Interviewer: What surface of the target does this nanobody cover?

Designer: A helix and the neighboring strands and loops of a bacterial RelE/ParE family toxin, part of a type II toxin-antitoxin system. Every structure and binding outcome here is computed, not measured.

Interviewer: The target sequence is: MKFELKFSVEADLQLEELEQSPDKKAVCKALHKALGYMETNLKHPSLNTHLYSRESGKNGEKVFESYAQNKTPGAYRIFWHYGPVAGAIFILSIVPHP

The starting nanobody is: EVQVVESGGGLVQPGGSLRLSCAASGFTLPFSRIIIGWYRQAPGNQHERVAIIGANGSTSYPDSVKGRFTISRDNAKNTGYLQMNSLKSEDTAVYYCATYDPYDYDGDDPYWGQGTQVTVSS

Numbering runs sequentially along each chain, with no antibody scheme. What does P102A/D104S do?

Designer: Both sit in CDR3, with unknown prior contacts because the starting design has no reliable pose. The predicted gain is large, and this variant becomes the parent. Ala102 and Ser104 form backbone-to-backbone hydrogen bonds with target Glu10 and Val9, respectively. Replacing proline frees a backbone NH, which may permit this pairing, though neither substitution is isolated.

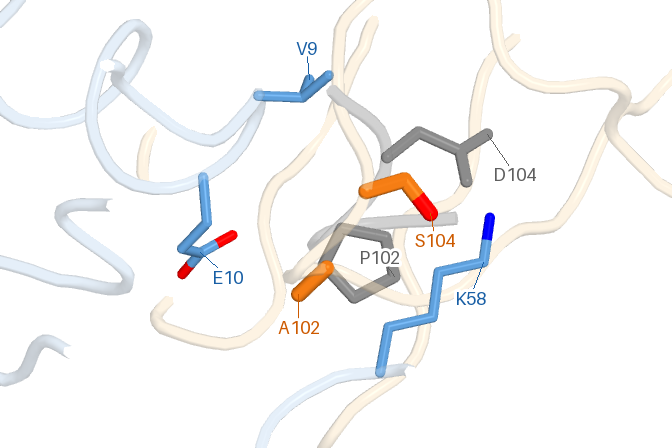
P102A/D104S near target Val9, Glu10 and Lys58, with old side chains gray, new ones orange and target residues blue. In every panel, a dashed line is a polar contact in that particular model; the description keeps to bonds found in a majority of the models.

Interviewer: And S58N/Y105D/D108E?

Designer: In CDR2, Ser58 touches target Leu13 and Gln14 and hydrogen-bonds to Glu17. In CDR3, Tyr105 rests on target Lys6 and Phe90, while Asp108 grazes Lys58. Computed binding goes down sharply. No dependable pose remains, so lost tyrosine packing is only one possible cause.

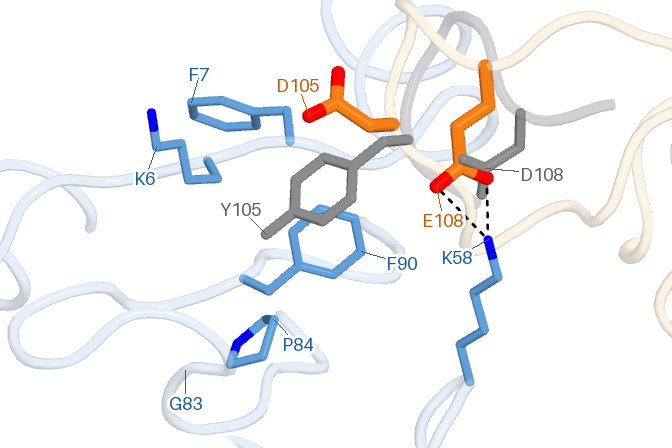
Y105D/D108E with target Lys6, Lys58 and Phe90.

Interviewer: What about G54K/S58Q/D108W?

Designer: Gly54 in CDR2 skims target Glu10 and Leu13; the other two start as before. The variant is predicted to be neutral, so the parent stays. In a shifted pose, Lys54 forms a salt bridge with target Glu17, Gln58 hydrogen-bonds to Gln14, and Trp108 covers Val9, Asp12 and Leu13. Hydrogen bonds lost elsewhere may offset these additions.

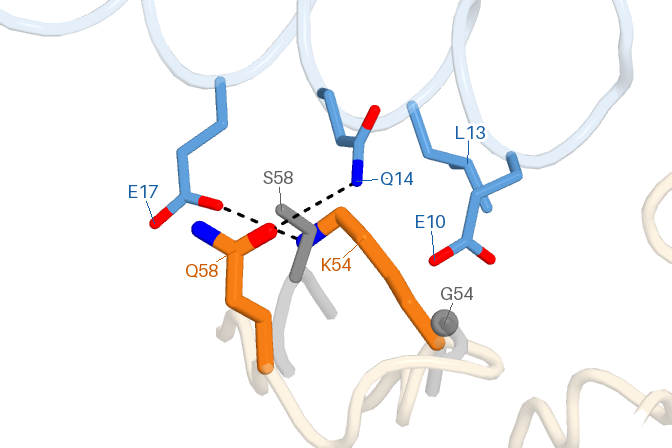
G54K/S58Q beside target Leu13, Gln14 and Glu17.

Interviewer: How does S60V/Y105E/G107M fare?

Designer: Ser60 in CDR2 hydrogen-bonds to target Glu16, Tyr105 lies against Lys6 and Phe90, and Gly107 has no lasting contact. The variant scores above the parent and replaces it. Val60 meets target Leu13, Glu16 and Glu17, Glu105 forms a salt bridge with Lys6 while still touching Phe90, and Met107 covers Val9. Framework Arg49 also pairs with target Glu16. Added nonpolar contact and complementary charges probably both contribute.

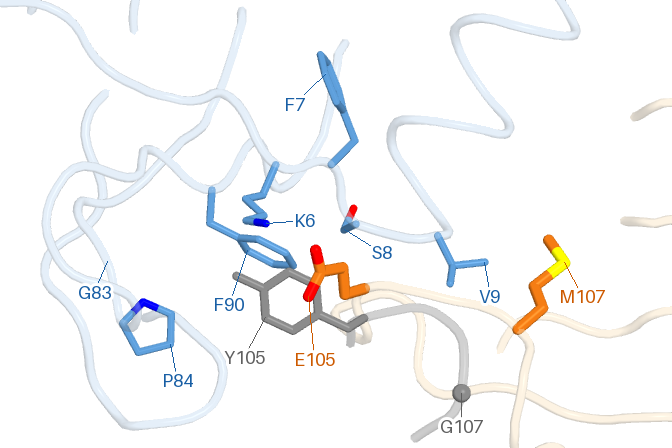
Y105E/G107M near target Lys6, Val9 and Phe90.

Interviewer: What happens with V60Y/Y61L/E105Q?

Designer: Val60 sits on the target helix, Tyr61 brushes its Gln20, and Glu105 pairs with target Lys6. There is a large predicted loss. Tyr60 keeps only Glu16, Leu61 has no stable partner, and Gln105 retains Phe90 without the salt bridge. The binder's Arg49 bridge disappears too. Bulk at 60 and lost charge pairing are plausible causes.

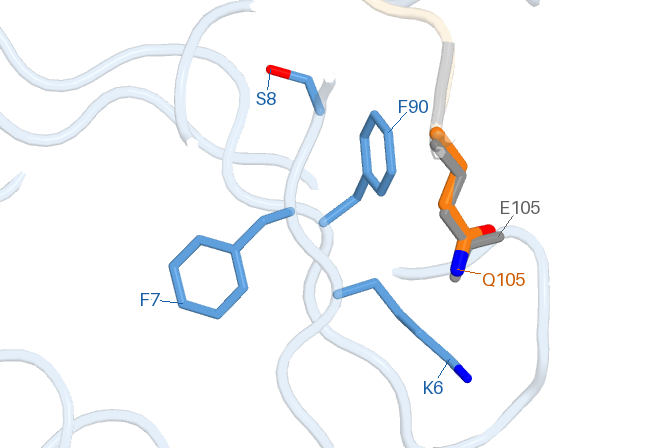
E105Q beside target Lys6 and Phe90.

Interviewer: And V60M/A102R/E105Q?

Designer: Val60 and Glu105 start as just described, while Ala102's backbone bonds to target Ser8, Val9 and Glu10. This scores far below the parent. Arg102 gains a salt bridge to Glu10 but keeps a backbone bond only with that residue. Met60 lies on target Glu16 and Gln20, and the bridges to Lys6 and Glu16 vanish again. One new charge pair apparently cannot repay those losses.

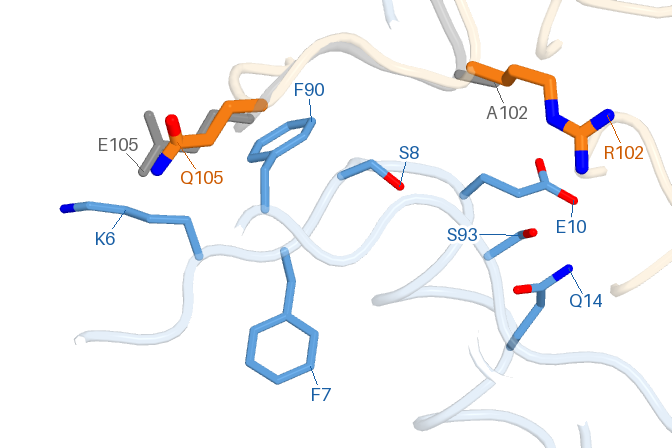
A102R/E105Q with target Lys6, Glu10 and Phe90.

Interviewer: What does G54A/S58T/D106G do?

Designer: Gly54 only skims the target helix, Ser58 contacts its Gln14 and Glu17, and Asp106 grazes Val9. Computed binding goes up, making this the new parent. Ala54 and CDR1's Ile35 now press against target Leu13, Thr58 rests on Gln14 and Glu17, and Gly106 makes only faint contact. The added methyl groups may improve the fit, although removing Asp106 could also matter.

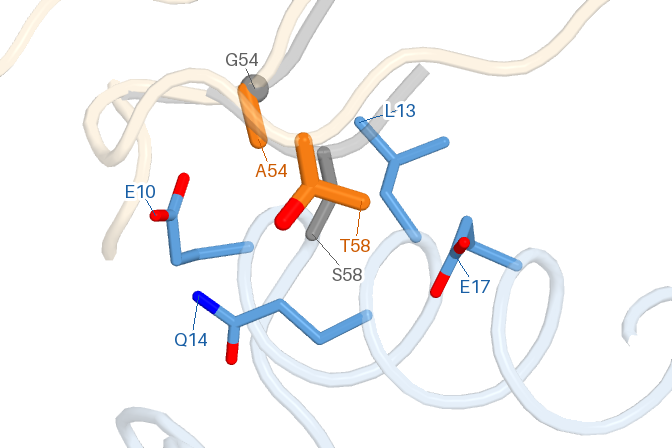
G54A/S58T against target Leu13, Gln14 and Glu17.

Interviewer: How about A54G/N56G/Y103W?

Designer: Ala54 touches target Leu13, Asn56 hydrogen-bonds to Glu10 and Gln14, and Tyr103 bonds to Glu55 while resting on Leu92. Computed binding is essentially unchanged, and the parent stays. Gly54 and Gly56 give up helix contacts, while Trp103 spreads over target Glu55, Gly57, Lys58 and Leu92, perhaps compensating.

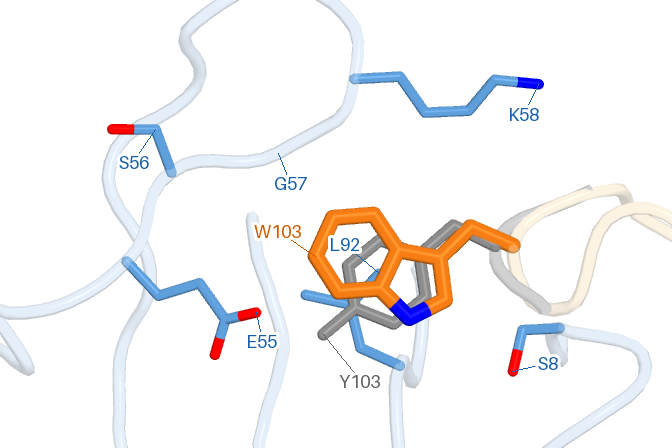
Y103W among target Glu55, Lys58 and Leu92.

Interviewer: And I35G/V60I/M107D?

Designer: Ile35 and Met107 both cover target Val9 and Leu13, while Val60 meets Glu16 and Glu17. The predicted effect is strongly negative, with no trustworthy pose. Deleting one hydrophobic side chain and charging another likely leaves that nonpolar patch poorly matched.

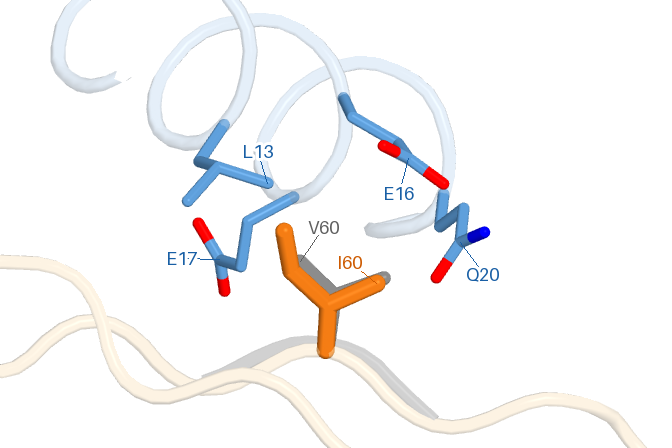
V60I overlaid on the parent's pose, near target Leu13, Glu16 and Glu17.

Interviewer: What comes of N56D/Y103L/P110A?

Designer: Asn56 bonds to target Glu10 and Gln14, Tyr103 meets Glu55 and Leu92, and Pro110 has no persistent contact. The variant scores level with the parent and is not kept. Asp56 preserves both bonds despite Glu10's nearby negative charge. Leu103 makes only glancing contacts, suggesting that the tyrosine's hydrogen bond is dispensable.

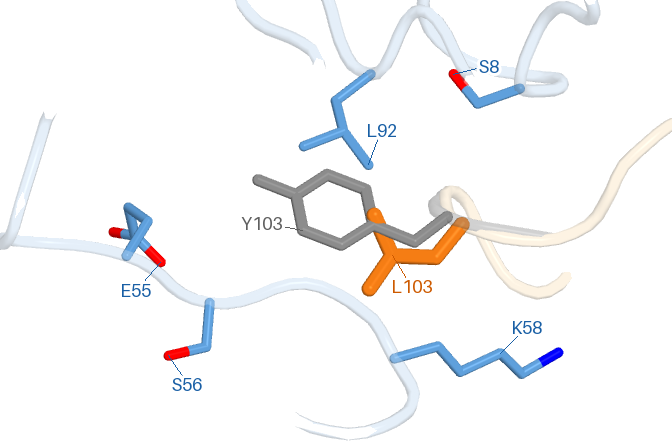
Y103L near target Glu55, Lys58 and Leu92.

Interviewer: And R33L/T59R/E105R?

Designer: Arg33 in CDR1 grazes target Lys58, Thr59 grazes Glu17, and Glu105 lies against Lys6 and Phe90. The combination is predicted to be deleterious. Leu33 and Arg59 offer little contact, while Arg105 keeps Phe90 but brings positive charge beside Lys6. Repulsion may contribute, along with lost hydrogen bonds to target Glu55 and Lys58.

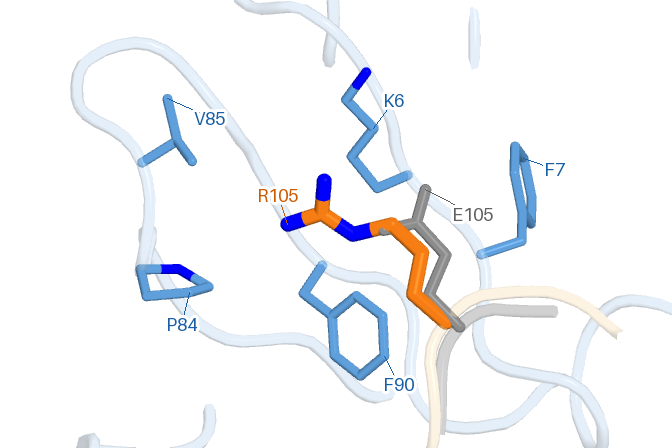
E105R beside target Lys6 and Phe90.

Interviewer: What about I35H/V60A/G106W?

Designer: Ile35 touches target Val9, Glu10 and Leu13, Val60 sits farther along that helix, and Gly106 skims Phe7 and Val9. Computed binding goes down steeply, and the binder cannot be placed reliably. A polar ring at 35, less packing at 60 or crowding at 106 could each be responsible.

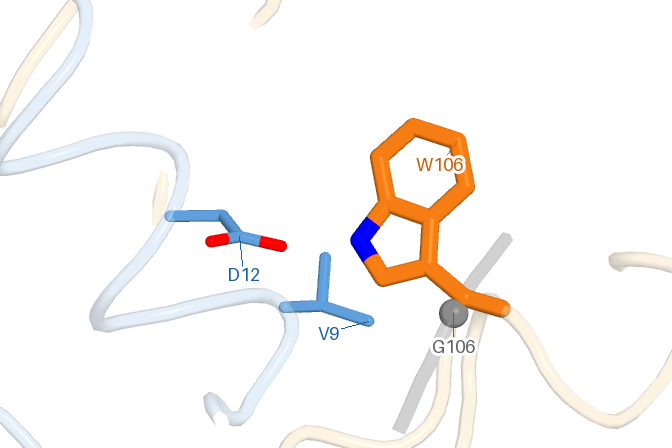
G106W overlaid on the parent's pose, near target Val9 and Asp12.

Interviewer: How does I35M/I52E/G106K compare?

Designer: Ile35 and CDR2's Ile52 share target Leu13, with Gly106 close to Val9. It scores far below the parent, without a credible pose. Placing glutamate against leucine is probably costly, since burying a charge strips away its water, but the other substitutions may hurt too.

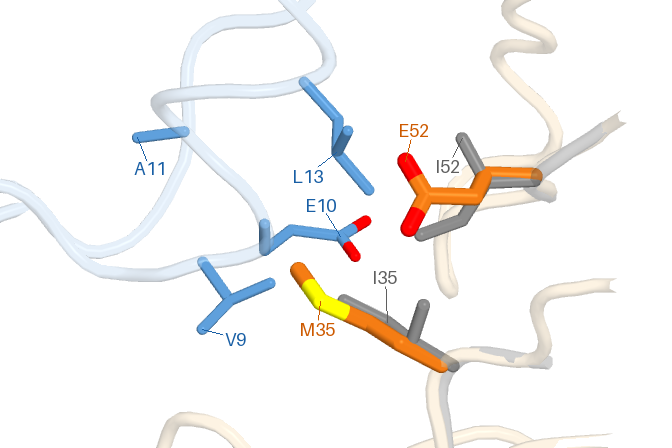
I35M/I52E overlaid on the parent's pose, with target Val9, Glu10 and Leu13.

Interviewer: And N56H/Y61F/S104G?

Designer: Asn56 bonds to target Glu10 and Gln14, Tyr61 brushes Gln20, and Ser104 bonds to Val9 and Lys58. The result is a predicted loss. His56 adds contacts with target Glu10 and Val95 but gives up Gln14, while Phe61 still brushes Gln20. Gly104 keeps only the backbone bond to Val9. Losing the serine hydroxyl or loosening the loop may contribute.

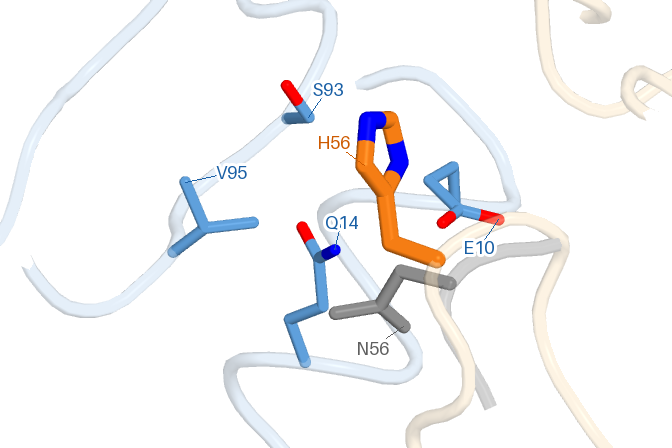
N56H among target Glu10, Gln14 and Val95.

Interviewer: What does Y100V/G106S do?

Designer: Tyr100 in CDR3 has no consistent target contact, and Gly106 only skims target Phe7 and Val9. The predicted loss is large, leaving no reliable pose. Direct contacts don't explain it; either residue might support the loop's shape.

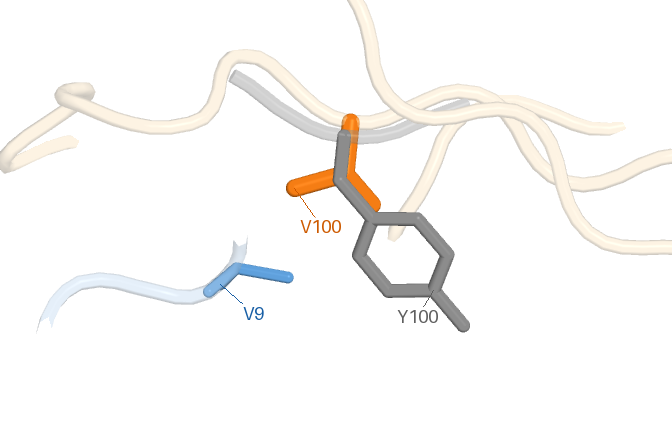
Y100V overlaid on the parent's pose, near target Val9.

Interviewer: And A54S/T58R/D101I?

Designer: Ala54 meets target Leu13, Thr58 meets Gln14 and Glu17, and Asp101 forms a salt bridge with target Lys58. This is predicted to be strongly deleterious. Ser54 gains a hydrogen bond to target Glu10 and Arg58 a bridge to Glu17, but Ile101 cannot pair with lysine. Binder Tyr103 and Ser104 also lose their bonds to the target loop, so a disturbed CDR3 may outweigh the additions.

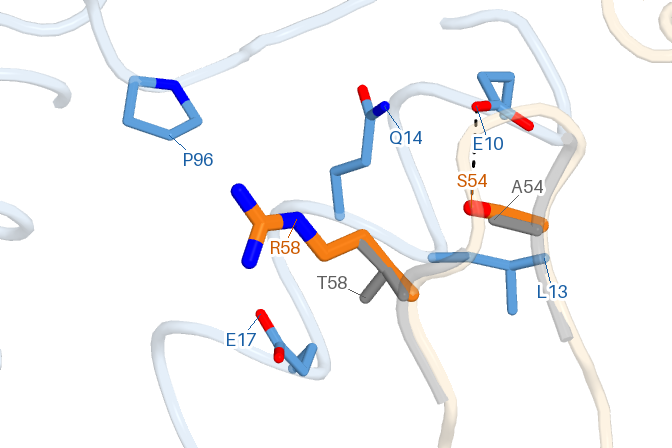
A54S/T58R beside target Glu10, Leu13 and Glu17.

Interviewer: What about A54G/D101E/Y103L?

Designer: Ala54 touches target Leu13, Asp101 pairs with Lys58, and Tyr103 meets Glu55 and Leu92. The predicted effect is negative. All three replacements make only faint contacts, and Glu101 loses the salt bridge despite keeping the charge. Since A54G and Y103L each appear in neutral variants, D101E is the likeliest cause, though it is not isolated.

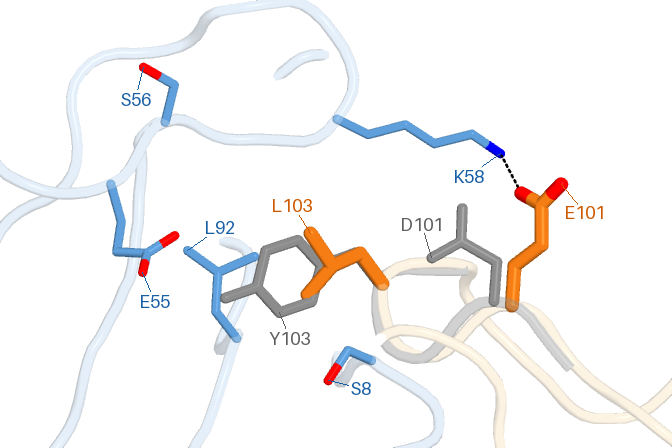
D101E/Y103L near target Glu55, Lys58 and Leu92.

Interviewer: Which design is best overall?

Designer: The one combining P102A/D104S, S60V/Y105E/G107M and G54A/S58T/D106G. It scores far above the start and has a confidently predicted interface.

Its sequence is: EVQVVESGGGLVQPGGSLRLSCAASGFTLPFSRIIIGWYRQAPGNQHERVAIIAANGTTVYPDSVKGRFTISRDNAKNTGYLQMNSLKSEDTAVYYCATYDAYSEGMDDPYWGQGTQVTVSS

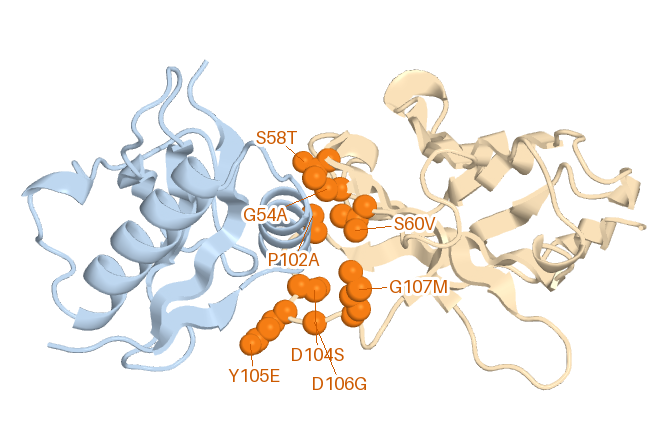
The whole final complex, with the target pale blue, the binder pale orange and side chains differing from the start as orange spheres.

Interviewer: What does this target want from a binder?

Designer: The predictions favor hydrophobic cover for the target's Val9 and Leu13 patch, supplied by binder Ile35, Ile52, Ala54 and Met107, with compact Thr58 and Val60 farther along the helix. They also favor small residues at binder 102 and 104, here alanine and serine, whose backbones pair with target Val9 and Glu10.

Around that center, binder Asp101 pairs with target Lys58, Arg49 pairs with target Glu16, and Glu105 lies against target Lys6 and Phe90. Length seems to matter alongside charge, since variants carrying Glu101 or Asp105 score below their parents. Binder positions 56 and 103 look more tolerant.

The predictions disfavor charges on the nonpolar patch, a positive residue beside target Lys6, and replacing binder Val60, Tyr100 or Gly106. Because the substitutions come in groups, each of these preferences remains an inference.